# Minibinder substitutions against quinol monooxygenase YgiN

The target was the quinol monooxygenase YgiN from Pseudonocardiaceae.

Target sequence: MILTITELLVVPGAEAEFLIAVDKALPELLGAAGCHSARLVRCTSAPERFVLLSEWATLESHTEDFYRSEAFLRWRDAVSEHLCEPPRVEHAEDLTGLITR

Starting binder sequence: GELFELAERRILELEREILRAHARSPGIRELQRELIKAIWLFSGFAAGEEGRELEERFRRARSPEEKRRILEEYLAKGKEYVAAAVEAYLRALQ

Computed backbone of the complex, before any changes:
């Protein structure tokens, strides 16, 4: 299981519009083969800063399959509408199963 | 990794230069959005098989000159995406 961490900086004042755009486009992300979940969170000290946390079956399901899909293009376009800088994307191995009982 | 961090810094500097050069042009926000989308595509390349292979070669390189050549190869891909974004913007102005 891979956790993809996408840092998103929204144009100040456009946060509500951003949330509407993400909500509308969310099926493109959640419908992607290998995507298991998505969670959007907001930085408590900086309301324009968001993090999208998505779970993927494999790294390749995100970096090869999703990035090459029409769904990614529509997702990217919707998310980018209100950003003031390019997202920062990191992929992490989810180790929760190794550290929980 | 390290290669991506170096390349991203260079690509973001290029983005800022392009935006400054077009600061008074119509549709500057659209240019910004196209550049954001292009740099996102570059991050997809970086995370994919080709990008990871270049990262590995960079890590194993034995000289600063070899590392520089690999960085320039990697940057060329990002510059392609950025150039395409600028071209799309210019076409939209017509």
């Amino acid at each position: 299981m891979i956790l993809t961490i996408t840092e998103l900086l929204v144009v100040p004042g456009a946060e509500a519009e951003f949330l509407i755009a993400v909500d509308k486009a969310l099926p493109e992300l959640l419908g992607a083969a290998g995507c298991h979940s998505a969670r959007l969170v907001r930085c408590t000290s900086a309301p324009e800063r968001f993090v999208l946390l998505s779970e993927w079956a494999t790294l390749e399901s995100h970096t090869e399959d999703f990035y090459r899909s029409e769904a990614f293009l529509r997702w990217r376009d919707a998310v980018s509408e209100h950003l003031c800088e390019p997202p920062r994307v990191e992929h992490a191995e989810d180790l929760t199963g190794l550290i929980t009982r | 990794g390290e290669l991506f961090e170096l390349a991203e810094r260079r690509i973001l500097e290029l983005e800022r230069e392009i935006l400054r050069a077009h600061a008074r042009s119509p549709g500057i926000r659209e240019l910004q959005r196209e550049l954001i989308k292009a740099i996102w595509l570059f991050s997809g390349f970086a995370a994919g098989e080709e990008g990871r292979e270049l990262e590995e070669r960079f890590r194993r390189a034995r000289s600063p000159e070899e590392k520089r050549r690999i960085l320039e190869e990697y940057l060329a891909k990002g510059k392609e995406y950025v150039a395409a974004a600028v071209e799309a913007y210019l076409r939209a102005l017509q």

All structures and effects on binding described here are a prediction model's presumably reasonable guesses, and none was measured.

## R29K

Bearing the R29K substitution, the binder was predicted to bind far less strongly than the starting design, which served as the initial baseline. R29, in binder helix 2, had hydrogen-bonded to the backbone of target E81 and L83. With lysine, the model could not place the binder reliably. Since the positive charge was retained, arginine's reach and multiple hydrogen-bond donors probably mattered. R29 stayed.

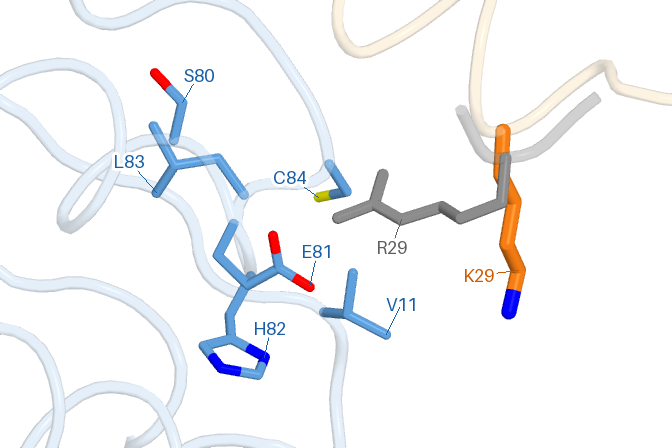
R29K near target E81 and L83, with the old side chain in gray, the new one in orange and target residues in blue. Only one of the repeated predictions is pictured each time, with dashes for its possible hydrogen bonds; the description keeps to bonds found in a majority of the models.

## I39K

Against the baseline, I39K lost heavily on predicted binding. I39, in binder helix 2, had rested against P86 in a target loop, and the lysine candidate had no dependable bound arrangement. A flexible, charged side chain was presumably a poor partner for the nonpolar proline ring. The substitution was dropped.

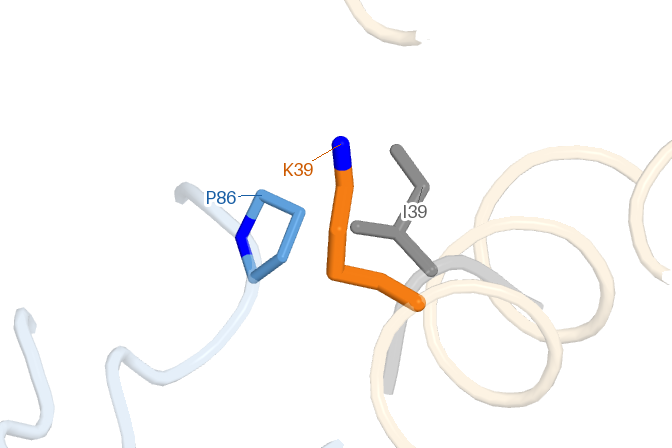
I39K beside target P86.

## R29F

Swapped into the baseline, R29F severely impaired modelled binding. Phenylalanine has no side-chain donors to replace the arginine's hydrogen bonds to the backbone of target E81 and L83, and the binder's placement became uncertain. Together with R29K, this suggested that neither bulk nor charge alone could stand in for arginine, which was kept.

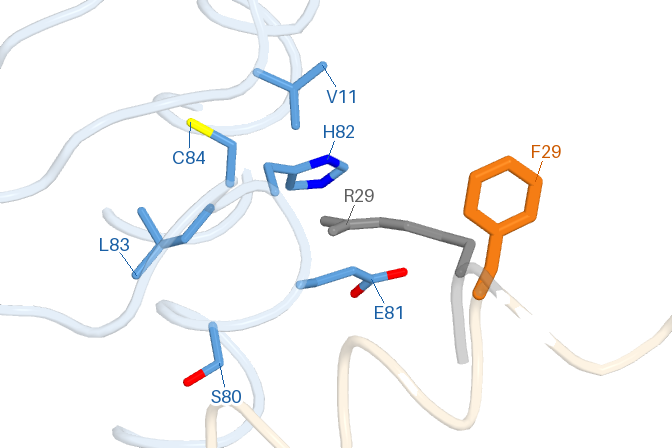
R29F with the target stretch from S80 to C84.

## I39N in the starting design

When I39N was applied to the binder, expected binding went down sharply. No trustworthy complex emerged once the isoleucine touching target P86 became asparagine. Asparagine is polar but neutral, so the result with lysine probably reflected more than charge: both took a hydrophobic partner away from the proline. The baseline was unchanged.

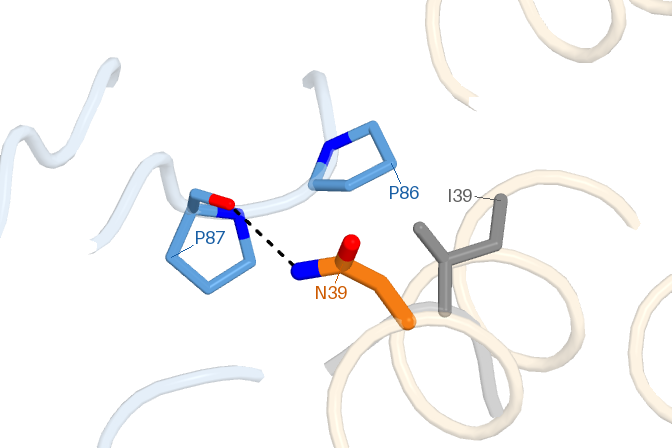
I39N near target P86 and P87.

## Q32R

What happened to predicted binding with Q32R was that it fell steeply. Q32, in binder helix 2, had hydrogen-bonded to the backbone of target C84. Arginine can also donate hydrogen bonds, but it may have been too long for this spacing. The candidate's docking was too uncertain to confirm that, and Q32 was retained.

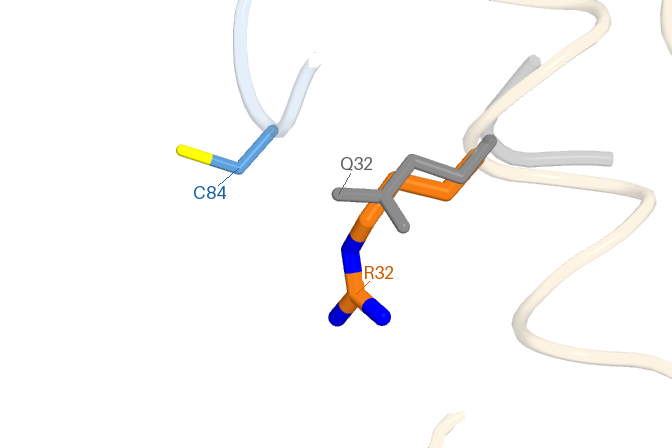
Q32R beside target C84.

## S43A

S43A appeared, in the prediction, to render the binder far less potent at binding than the baseline. S43, in binder helix 2, had only grazed target Y67 and V89, yet removing its hydroxyl left the model without a convincing complex. Such faint contacts did not explain so large a loss. The candidate was set aside.

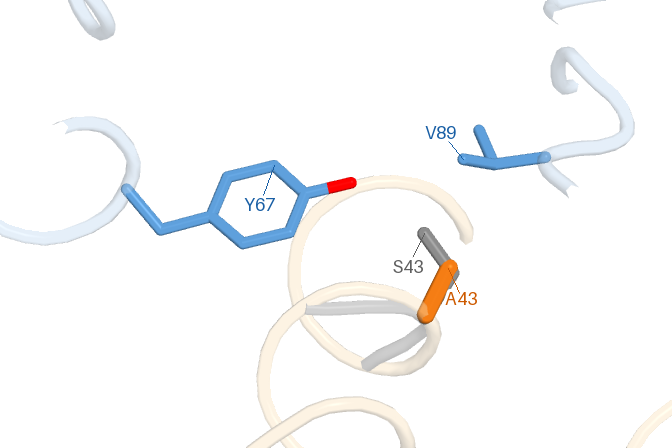
S43A laid onto the earlier design's pose, with target Y67 and V89.

## R33D

Bearing R33D, the binder was computed to bind the target much less strongly. R33, in binder helix 2, had lain against target E81, whereas the aspartate candidate could not be positioned with confidence. A short, negative side chain plausibly gave up that packing and repelled the glutamate. R33 remained in place.

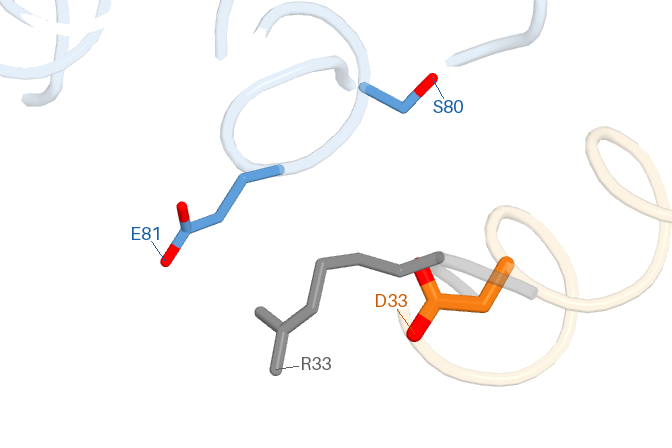
R33D near target S80 and E81.

## E49R

Against the baseline, E49R won on predicted binding. Position 49, in binder helix 3, hydrogen-bonded to target E64 through its own backbone both before and after, so the contacts did not account for the gain. One possibility was that a positive side chain suited the neighbourhood of the acidic E64 better than a negative one. This candidate became the baseline.

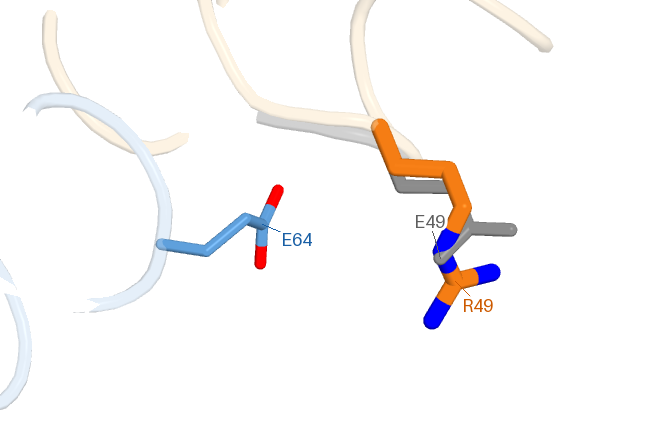
E49R beside target E64.

## I36T

Swapped into the new baseline, I36T greatly weakened modelled binding. I36, in binder helix 2, had nestled against the target loop along L83, C84, E85 and P86. With threonine, no bound geometry was credible. Threonine shares isoleucine's branching but is smaller and more polar, so it probably covered this loop poorly. I36 was kept.

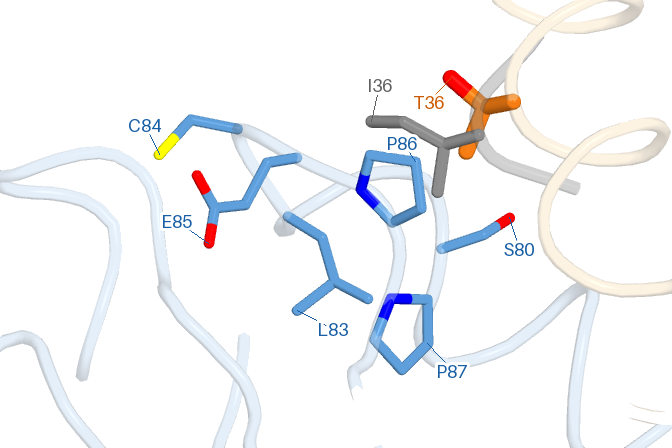
I36T with target S80 and the loop from L83 to P87.

## A23R

When A23R was applied, expected binding stayed about flat. Position 23 lay in a binder loop, where neither alanine nor arginine made lasting contact with the target. Elsewhere, binder R33 gained a hydrogen bond to the backbone of target E81, with no evident benefit. The substitution was not carried forward.

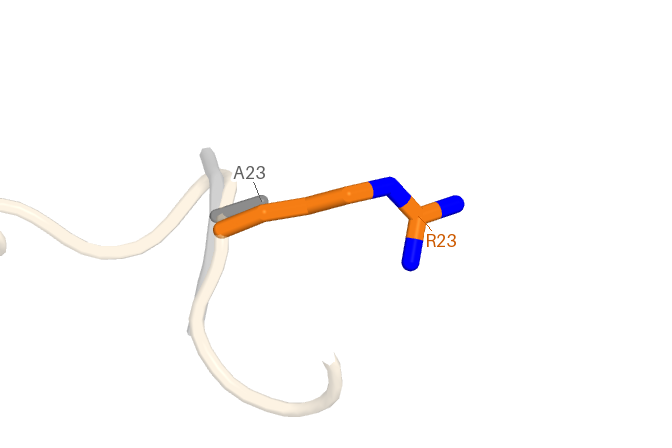
A23R, with no target residue close enough to be drawn.

## G44A

With G44A, what happened to predicted binding was that it rose substantially. G44, in binder helix 2, had only brushed target T63 and Y67, while alanine packed against Y67. The added methyl group probably filled a small gap, and alanine also favors a helix more than glycine does. Binder R52 meanwhile moved its salt bridge from target E60 to E64 and lost contact with target L59. G44A joined E49R in the baseline.

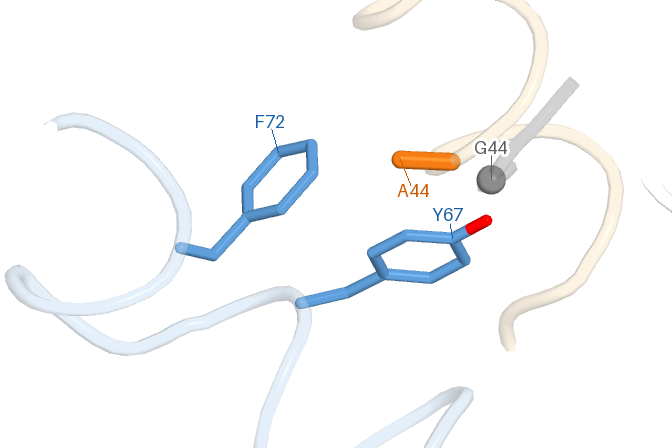
G44A near target Y67 and F72.

## I39N with E49R and G44A present

I39N, according to the model, rendered the binder less potent at binding than this baseline. Asparagine still lay against target P86, but binder L12 and E15 lost their contacts with that proline, and binder Q32 lost its hydrogen bond to the backbone of target C84. A new contact between binder W40 and target W75 did not compensate. The improved background may have preserved a bound arrangement this time, but isoleucine was still preferred and was kept.

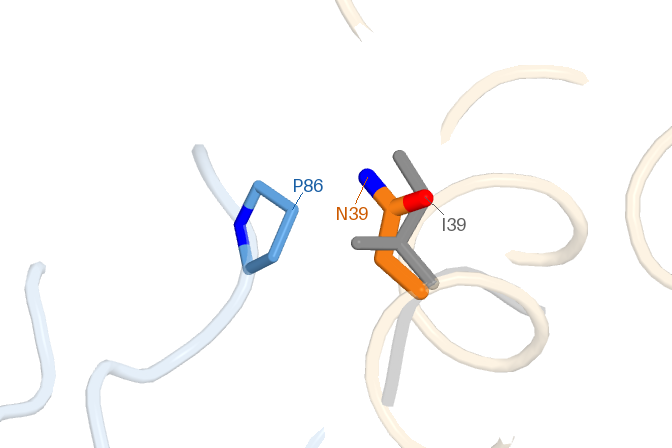
I39N beside target P86.

## A47Q

Bearing A47Q, the binder was predicted to bind with roughly unchanged strength. A47, in binder helix 2, had touched target T63 and Y67. Glutamine kept those contacts and added hydrogen bonds to target Y67, H91 and the backbone of V89. The cost of stripping water from these polar groups may have cancelled the benefit of pairing them. A47 stayed.

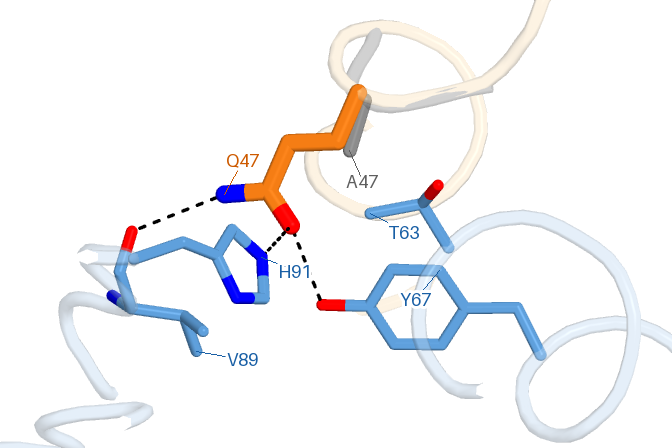
A47Q among target T63, Y67, V89 and H91.

## Y81E

Against the baseline, Y81E roughly tied on computed binding. Neither tyrosine nor glutamate at this site in binder helix 4 engaged the target consistently, which probably explained why so large a chemical change mattered so little. It was not adopted.

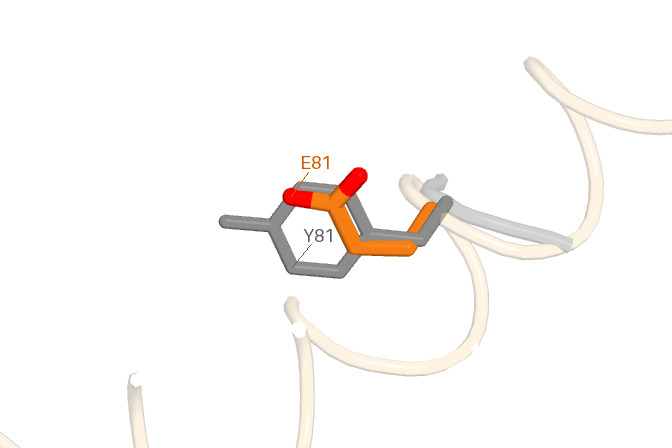
The binder's Y81E substitution, with no target residue near enough to show.

## G48K

Swapped into the baseline, G48K did not appreciably alter modelled binding. G48, in a binder loop, had made only glancing contact with target T63 and E64. Lysine reached target Y67 and R68, but brought its positive charge close to that of R68. Packing and repulsion may have offset each other, and the glycine was retained.

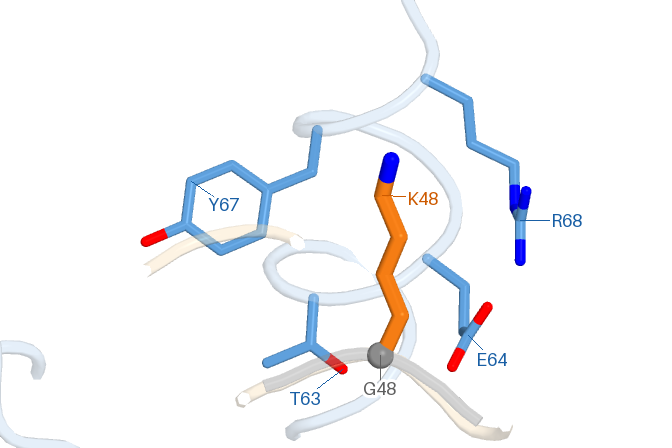
G48K with target T63, E64, Y67 and R68.

## L12W

When L12W was applied to the binder, predicted binding stayed essentially level. L12, in binder helix 1, had leaned on target P86, and tryptophan extended that contact to target E85 and R88. Leucine perhaps already supplied the useful hydrophobic contact, leaving little to gain from covering the charged neighbours. The baseline kept L12.

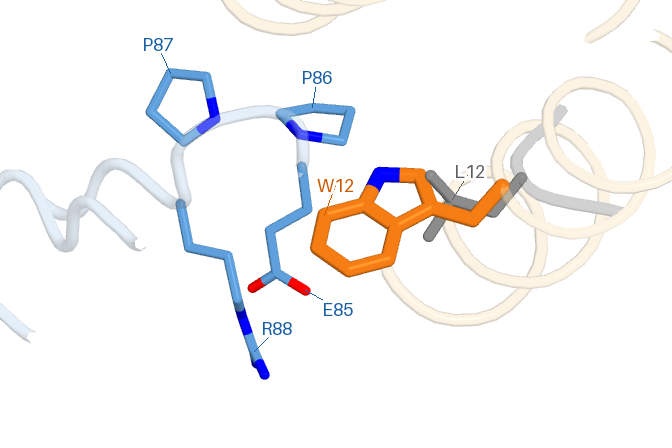
L12W alongside target E85, P86, P87 and R88.

## A44L

What happened to expected binding with A44L was that it went down. Leucine kept the alanine's contact with target Y67 and also reached target F72, while binder L41 gained contact with Y67. However, binder W40 lost target F72, binder A47 lost target T63, and binder R52 switched its salt bridge from target E64 back to E60. The larger side chain seemed to displace its neighbours at a site that glycine had underfilled. A44 stayed.

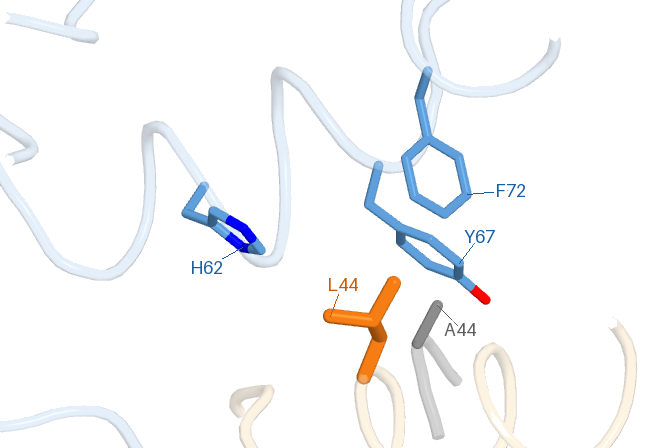
A44L near target H62, Y67 and F72.

## S43I

S43I was predicted to render the binder more potent at binding than the baseline. In this background the serine had no persistent target contact, whereas isoleucine packed against target P87 and V89. A branched hydrophobic side chain probably bridged to a nonpolar patch that serine and alanine were too short to cover. S43I was carried forward with E49R and G44A.

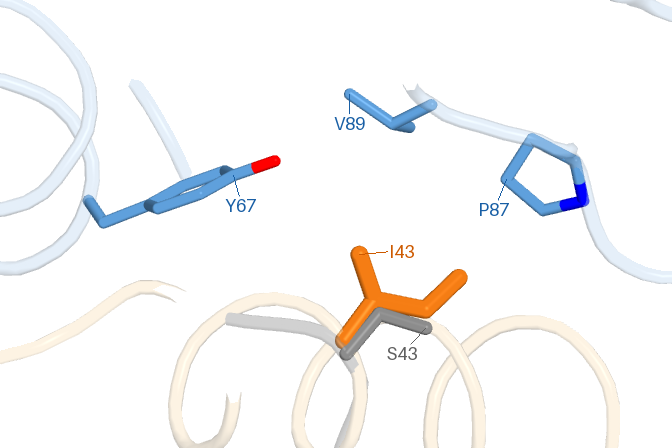
S43I with target Y67, P87 and V89.

## I36M

Bearing I36M, the binder was expected to bind the target less strongly. Methionine touched the same target residues as isoleucine, L83 through P86, so the contacts alone did not explain the loss. Taken with I36T, the result suggested a need for both hydrophobic bulk and a compact, branched shape. The substitution was rejected.

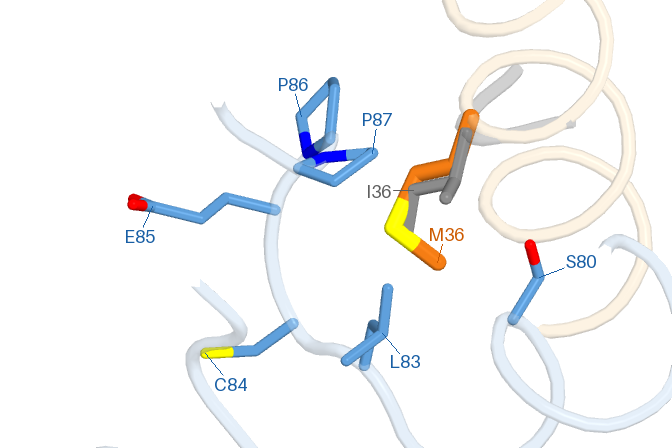
I36M with target S80 and the loop from L83 to P87.

## S43I, G44A and E49R together

The best design overall carried S43I, G44A and E49R, and was predicted to bind far better than the starting design. Its interface was modelled with confidence.

Final binder sequence: GELFELAERRILELEREILRAHARSPGIRELQRELIKAIWLFIAFAAGREGRELEERFRRARSPEEKRRILEEYLAKGKEYVAAAVEAYLRALQ

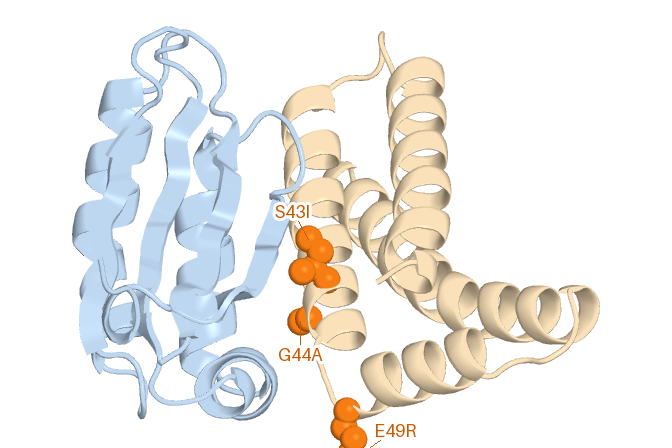
The whole final complex, with the target in pale blue, the binder in pale orange and the side chains that differ from the start as orange spheres.

## What the predictions favored for this target

The predictions favored a binder whose helix 2 met the target's L83 to P87 loop with both hydrogen bonds and hydrophobic packing. On the binder, that meant arginine at 29 and glutamine at 32 to bond to the target backbone, arginine at 33 beside target E81, and isoleucines at 36 and 39 against target P86. Binder K37 lay against target R76, D77 and S80, and binder W40 against target F72, R76, V79 and P87, although neither position was varied.

Further along the binder, the preferred residues were isoleucine at 43 to reach target P87 and V89, a small alanine at 44 against target Y67, and arginine rather than glutamate at 49 near target E64, despite the like charge of target R68 nearby.

The changes to avoid on the binder were lysine or phenylalanine at 29, arginine at 32, aspartate at 33, threonine or methionine at 36, polar residues at 39, alanine at 43, and glycine or leucine at 44. Substitutions away from the interface, at 23 and 81, left predicted binding about the same. So did added contacts at 12, 47 and 48, which suggested that this target rewarded a close fit more than a larger number of contacts.